# Design review: a minibinder against the thioesterase PaaI

The starting design was a 93-residue minibinder that sat against acyl-coenzyme A thioesterase PaaI from Micrococcaceae, pairing its third strand with a target strand and laying its second helix alongside. All structures and binding outcomes described here were computed rather than measured.

Target sequence: MTETAHHPMLAEDRVARWLGVTLEAAEKDHARIRMTLTEDQHNGFGLAHGGAVFAFADTCFALTCNDPASDGSTLTVASGVDVNFLAATRAGQTLVAEGRLVAATGRSAVYDITVTTDDGTSVAAFRGRSRTIPAPGR

Starting binder: GEKEYEVLGFKIKAKEDVASNFPGGMRLRNLVVENDDGTASLQVFHIKPDGKPEVIMSARFPADPDEDKLAERTSAAHKALDILMIELAKRNS

This is the structural model for those sequences.
Amino acid sequence: MTETAHHPMLAEDRVARWLGVTLEAAEKDHARIRMTLTEDQHNGFGLAHGGAVFAFADTCFALTCNDPASDGSTLTVASGVDVNFLAATRAGQTLVAEGRLVAATGRSAVYDITVTTDDGTSVAAFRGRSRTIPAPGR
Amino acid sequence: GEKEYEVLGFKIKAKEDVASNFPGGMRLRNLVVENDDGTASLQVFHIKPDGKPEVIMSARFPADPDEDKLAERTSAAHKALDILMIELAKRNS
């Protein structure tokens, strides 16, 4: 077994670093991550709450659809996403995103990512469609 | 207003005042649209409660009849949009 404790895609993800993402689980077709919203993510008219929640769910989606134990011969990319925001958020809240496969046929798949607060409030529902392609340079 | 940015080699048009607080009931969606000039656009839009879409960000890049190459370019454009969202949130001077 050559897999480390980190998902390879997470180590290079600048968006995930800014969000302060912590990886709790990553395996084939499943990932769970968390973050805590900070006051810096709410200053002025930036993309604080909504943009941060979207990027958080999108990070979870990428980790869910790319097996951390993969040999790198393929890459699974987003072909389309849809997100519904269910509740506003505020600084100090801890968010959990969890992604799971819904259905797959051939190189196409659909994943659901849920975003909740750690006290159980649903924040967003995210559905991502993916396509698996040969890794670039193949 | 709307400004143009360059991120990871993509030209991206984005509204500067994109809502920073997405209240309950808001819906965002992205889609790839093929244009008549041999390019494609990855558009991010807000779906209003009445169902009418409003494009809030758009990235344009060359289309490709090979679905795998189009998907790869779309994914790269998606990363550029995520980066721009974060940079705008940081209020870069």

On the binder strand, Gly25, Met26, Leu28 and Asn30 made backbone hydrogen bonds with target Phe85, Val83 and Val81, while Arg27 and Arg29 formed salt bridges with target Asp82. The helix began with binder Glu67 and Asp68 paired with target Arg131, crossed target Asp58 and Phe54, and ended against target Trp18.

Each candidate made substitutions in the baseline, the best binder design up to that point.

## 1. Gly24Pro

Carrying Gly24Pro, the design was predicted to bind more strongly than the start. The loop glycine had only grazed the target, whereas proline rested against target Leu86 and Ala87, probably supplying useful nonpolar surface. Elsewhere, binder Ala89 gained contact with target His49, and binder Ile86 left target Val15. This candidate became the baseline.

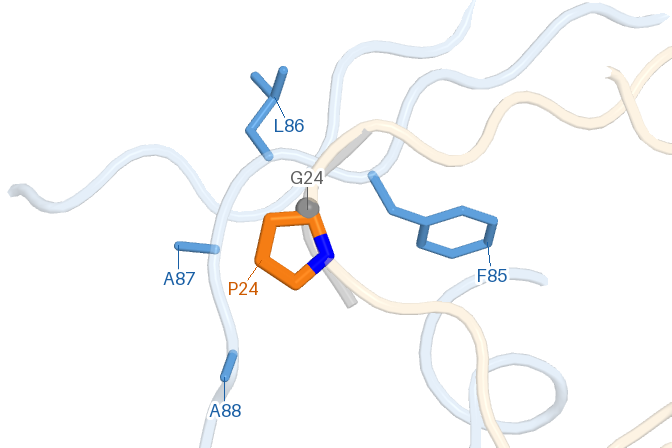
Gly24Pro beside target Phe85, Leu86, Ala87 and Ala88, with the old residue gray, the new orange and the target's residues blue. Here and below, any dashes link polar atoms that lie close in one sampled model; a bond that most other predictions lack is treated as absent in the text.

## 2. Asp82Arg and Ile86Arg

In terms of predicted binding, Asp82Arg with Ile86Arg was a step backward. Binder Arg82 replaced a like-charge approach to target Asp58 with salt bridges to target Asp13 and Asp58. Binder Arg86 kept isoleucine's contact with target Trp18 but lost target Ala55. Lost nonpolar packing may have outweighed the charge pairing, though neither substitution was tested alone.

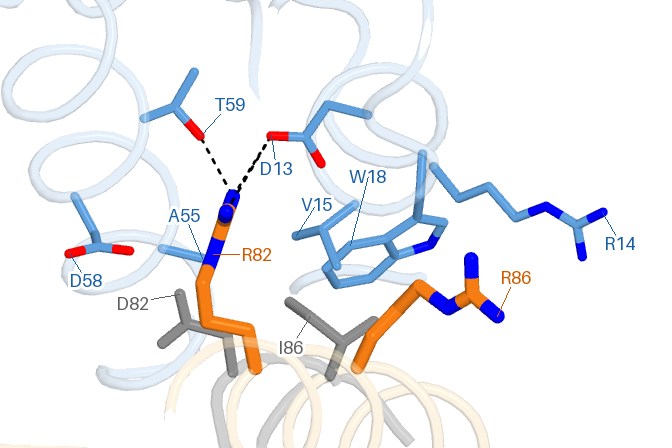
Asp82Arg and Ile86Arg with target Asp13, Trp18, Ala55 and Asp58.

## 3. Glu72Asn

With Glu72Asn in place, the binder was expected to hold the target about as well as the baseline, which was retained. Both side chains lay against target Ile133 and Pro136, suggesting that the negative charge contributed little.

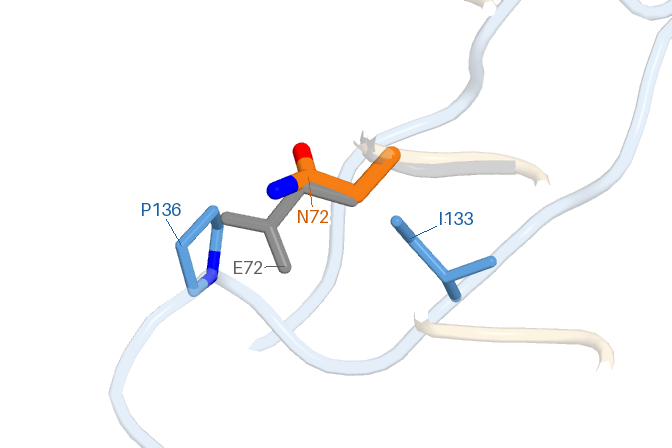
Glu72Asn beside target Ile133 and Pro136.

## 4. Phe22Ser and Arg27His

The Phe22Ser and Arg27His variant was essentially unchanged in modelled binding and was set aside. Binder Ser22 stayed against target Phe85, trading contact with target Gly50 for a hydrogen bond to the backbone of target Ala48. Binder His27 hydrogen-bonded to target Asp82 in place of the salt bridge. The new bonds may have offset the losses.

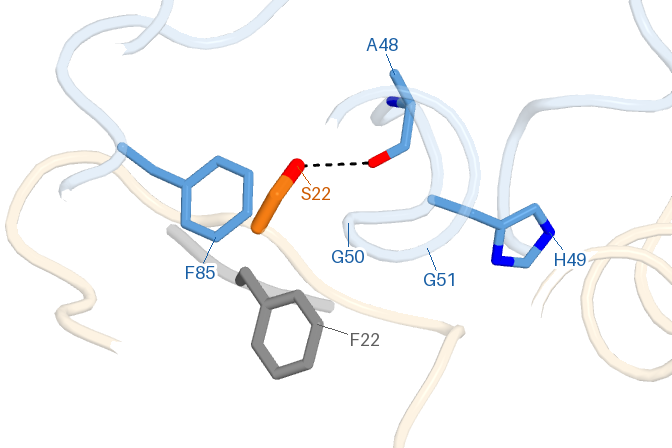
Phe22Ser near target Ala48, Gly50 and Phe85.

## 5. Asn30Ile

Computed against the baseline, Asn30Ile came out positive for binding. Isoleucine preserved the backbone pairing with target Val81, but gave up asparagine's additional hydrogen bond there and its contact with target Gly80. It settled against target Phe54 and Val81, a hydrophobic patch that probably suited a branched hydrocarbon better than an amide. Ile30 joined Pro24 in the baseline.

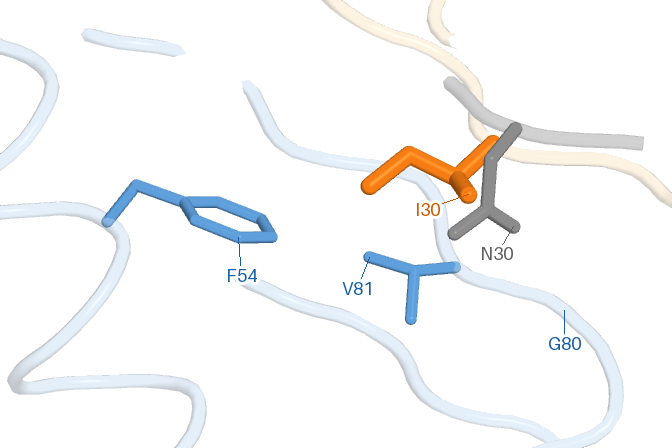
Asn30Ile with target Phe54, Gly80 and Val81.

## 6. Pro24Ile and Met85His

Carrying Pro24Ile and Met85His, the design was predicted to be a weaker binder than the baseline. Binder Ile24 retained target Leu86 and Ala87 but lost target Ala88, which proline touched in the baseline. Binder His85 met target Gly51 and Phe54, as methionine had. Either extra bulk in the loop or a polar ring on that nonpolar surface could have been responsible.

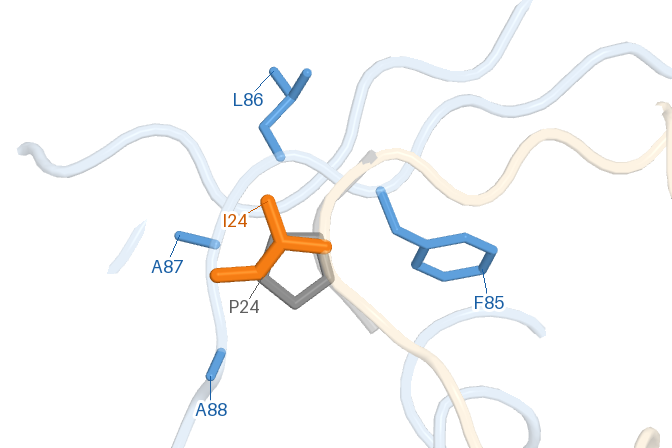
Pro24Ile beside target Leu86, Ala87 and Ala88.

## 7. Asp68Pro and Ser93Ala

For predicted binding, Asp68Pro with Ser93Ala was neither a gain nor a loss, and the baseline stood. Binder Pro68 lost the salt bridges to target Arg107 and Arg131 but remained against target Ile133 and Pro134. Binder Ala93, like serine, touched target Asp40. Those salt bridges therefore appeared dispensable.

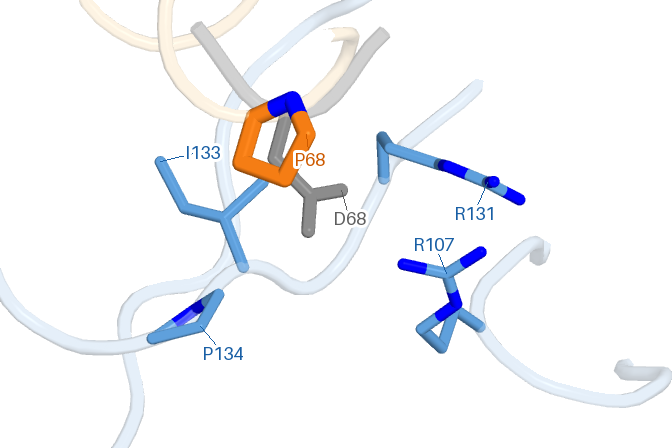
Asp68Pro with target Arg107, Arg131, Ile133 and Pro134.

## 8. His78Gln

With His78Gln in place, the design was expected to bind much as before. Histidine had leaned on target Asp58 and hydrogen-bonded to it, whereas glutamine only brushed target Phe54 and Asp58. The contacts did not explain why this loss was tolerated. The baseline kept histidine.

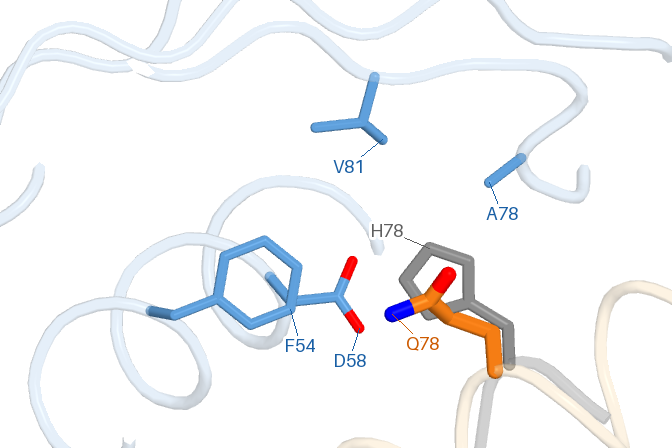
His78Gln near target Phe54, Asp58 and Ala78.

## 9. Pro24Met and Ile86Tyr

The Pro24Met and Ile86Tyr variant was impaired in modelled binding. Binder Met24 lost proline's contact with target Ala88. Binder Tyr86 stayed on target Trp18 but exchanged target Ala55 for Leu19, and binder Lys90 came away from the tryptophan. Either larger side chain may have fitted poorly, but their effects could not be separated.

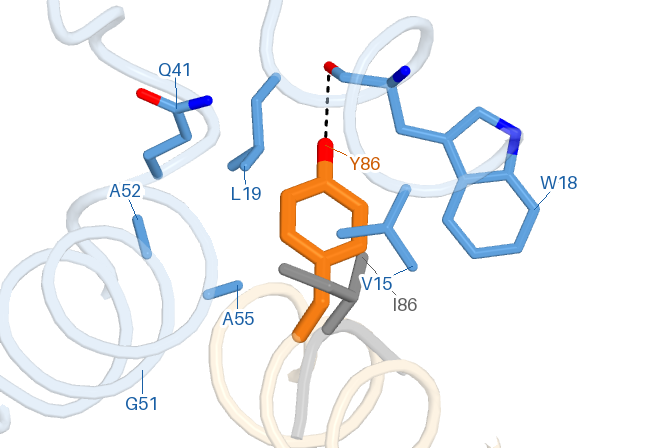
Ile86Tyr among target Val15, Trp18, Leu19 and Ala55.

## 10. Asp68Tyr and Asp82Asn

The computed effect of Asp68Tyr with Asp82Asn on binding was flat, and neither was adopted. Binder Tyr68 replaced aspartate's salt bridges with a hydrogen bond and packing against target Arg107. Binder Asn82 turned the like-charge approach to target Asp58 into a hydrogen bond. Unless the substitutions cancelled out, relieving that repulsion seemed to offer little by itself.

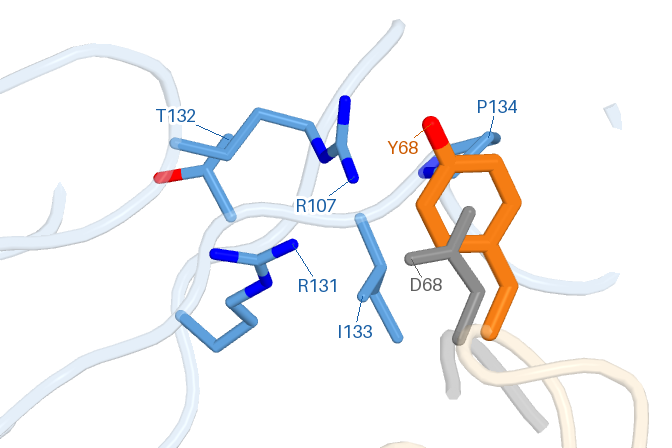
Asp68Tyr with target Arg107, Arg131, Ile133 and Pro134.

## 11. Leu28Ile

Carrying Leu28Ile, the design was predicted to bind no differently, so leucine stayed. Isoleucine no longer packed against target Val83, but kept the backbone hydrogen bond to it and the contact with target Phe85. Strand pairing and some hydrophobic cover apparently sufficed.

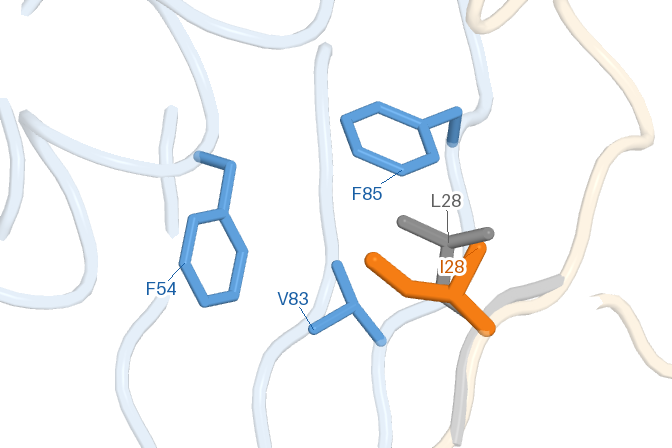
Leu28Ile beside target Phe54, Val83 and Phe85.

## 12. Arg29His and Glu72Trp

In predicted binding, Arg29His with Glu72Trp was neither an advance nor a setback, and the baseline held. Binder His29 lost the salt bridge to target Asp82. Binder Trp72 reached target Ile133 and Pro136, where the baseline's glutamate met only the latter. The changes may have balanced, or both may have mattered little.

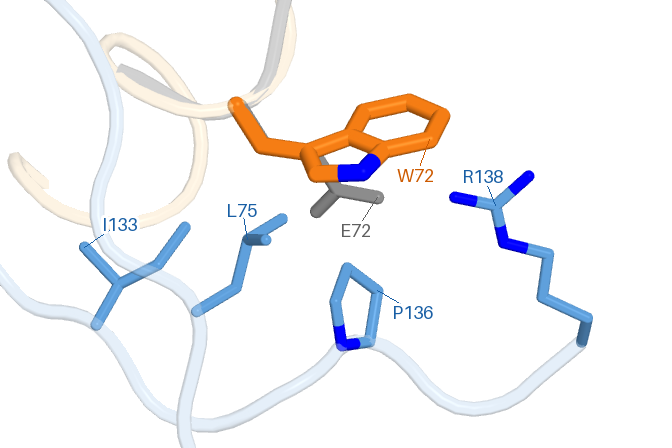
Glu72Trp near target Leu75, Ile133, Pro136 and Arg138.

## 13. Pro24Ala and Glu72Leu

With Pro24Ala and Glu72Leu in place, expected binding was about the same, and neither was kept. Binder Ala24 held target Ala87 but not its neighbours, while binder Leu72 added contact with target Ile133. A compact side chain may have been enough at binder position 24, although compensation by the leucine remained possible.

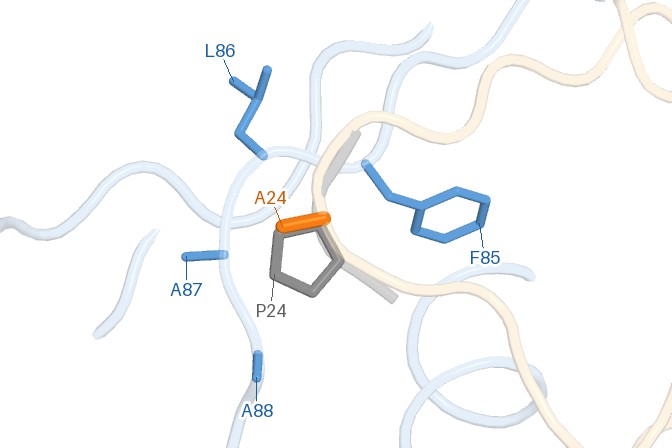
Pro24Ala beside target Leu86, Ala87 and Ala88.

## 14. Ile83Val

The Ile83Val variant showed no real change in modelled binding and was not taken forward. Isoleucine had only skimmed target Arg14 and Val15, and valine just reached the latter, so there was probably little packing to lose.

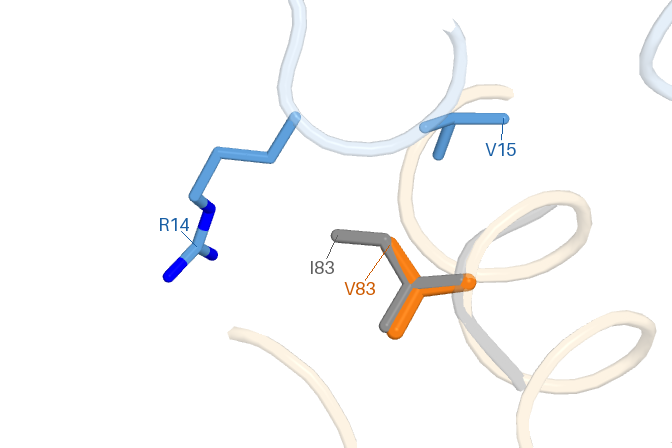
Ile83Val near target Arg14 and Val15.

## 15. Met26Phe and Arg29Glu

Computed against the baseline, Met26Phe with Arg29Glu came out level for binding and was left behind. Binder Phe26 kept the backbone bond to target Phe85 and added packing against it. Binder Glu29 put a like charge beside target Asp82 in place of a salt bridge, and binder Leu28 lost its packing against target Val83. The aromatic contact may have masked these costs.

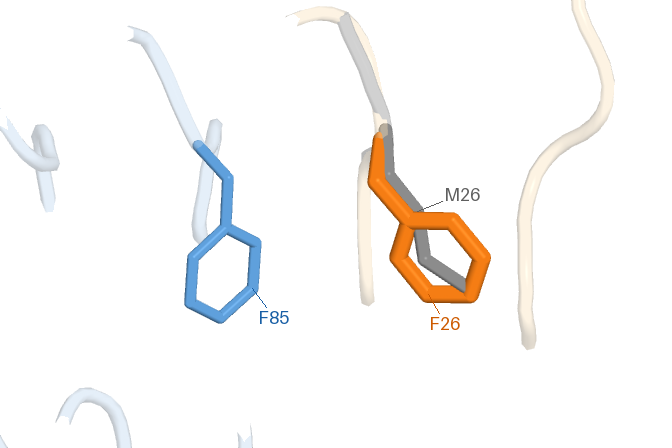
Met26Phe beside target Phe85.

## 16. Glu67Gln

Carrying Glu67Gln, the binder was predicted to match the baseline, which stayed as it was. The salt bridge to target Arg131 dwindled to a glancing contact, again suggesting that charge pairs at this end of the helix added little.

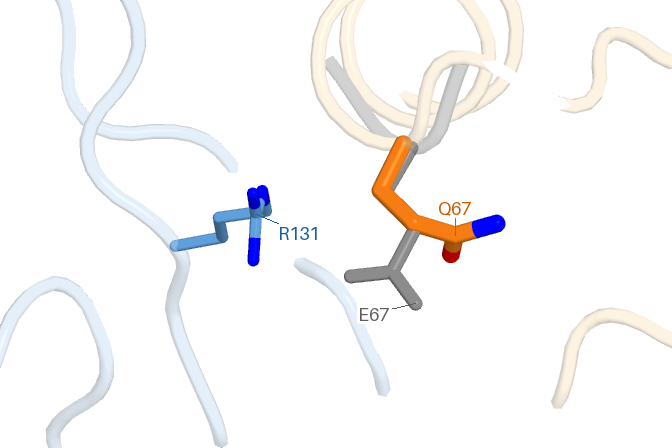
Glu67Gln beside target Arg131.

## 17. Lys79His

In terms of predicted binding, Lys79His brought neither benefit nor harm, and lysine remained. It had made no consistent target contact, and histidine only edged up to target Asp13 and Val15, as might be expected of a peripheral position.

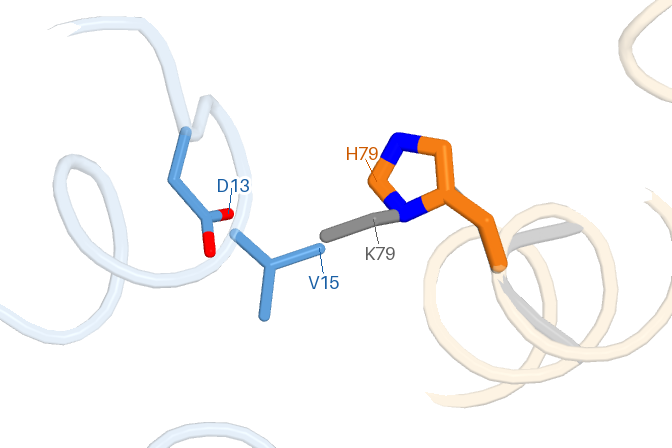
Lys79His near target Asp13 and Val15.

## 18. Ser75Gly and Asp82Val

With Ser75Gly and Asp82Val in place, the design was expected to bind better than the baseline. Binder Gly75 largely gave up serine's contact with target Val77. Binder Val82 removed the like charge near target Asp58 and nestled against target Phe54, Ala55 and Asp58. Binder Ala71 and His78 gained contacts with target Arg131 and Ala78, respectively, and the backbone of binder Ile30 hydrogen-bonded to target Arg129, while binder Pro24 left target Leu86.

Valine may have suited the nonpolar patch, and glycine may have let the helix settle closer, but neither was tested alone. Both were carried forward.

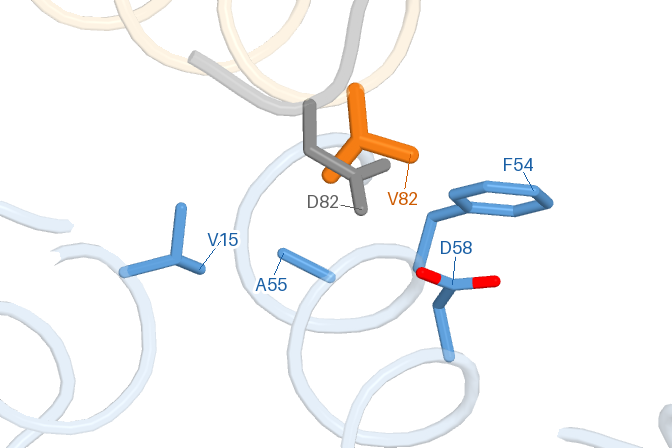
Asp82Val among target Val15, Phe54, Ala55 and Asp58.

## The final design and what the target favors

Candidate 18 was the best overall, combining Gly24Pro, Asn30Ile, Ser75Gly and Asp82Val. Its predicted binding was far better than that of the start, and its interface was modelled with confidence.

Final binder: GEKEYEVLGFKIKAKEDVASNFPPGMRLRILVVENDDGTASLQVFHIKPDGKPEVIMSARFPADPDEDKLAERTGAAHKALVILMIELAKRNS

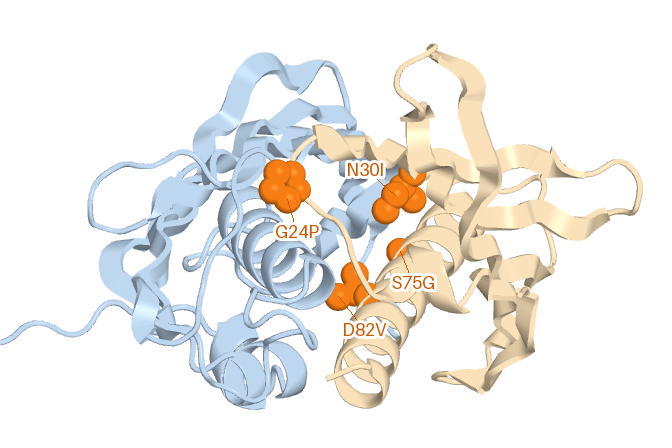
The final complex, with the target pale blue, the binder pale orange and side chains that differ from the start as orange spheres.

The predictions favor a binder strand paired with target Val81, Val83 and Phe85, backed by hydrophobic side chains: leucine or isoleucine at binder position 28, and isoleucine at 30 reaching target Phe54. In the preceding loop, they favor a compact residue such as proline at position 24, against target Ala87.

On the binder helix, they favor Gly75 together with a small hydrophobic Val82, with Met85 and Ile86 retained to cover target Phe54, Ala55 and Trp18. Binder positions 67, 68 and 72 tolerated varied chemistry, and individual salt bridges there or on the strand appeared expendable.

The predictions argue against arginines at binder positions 82 and 86 together, and against a larger residue at 24 combined with His85 or Tyr86, with each warning resting on a paired substitution. Overall, they favor compact nonpolar packing around an intact strand pairing over added bulk or charge.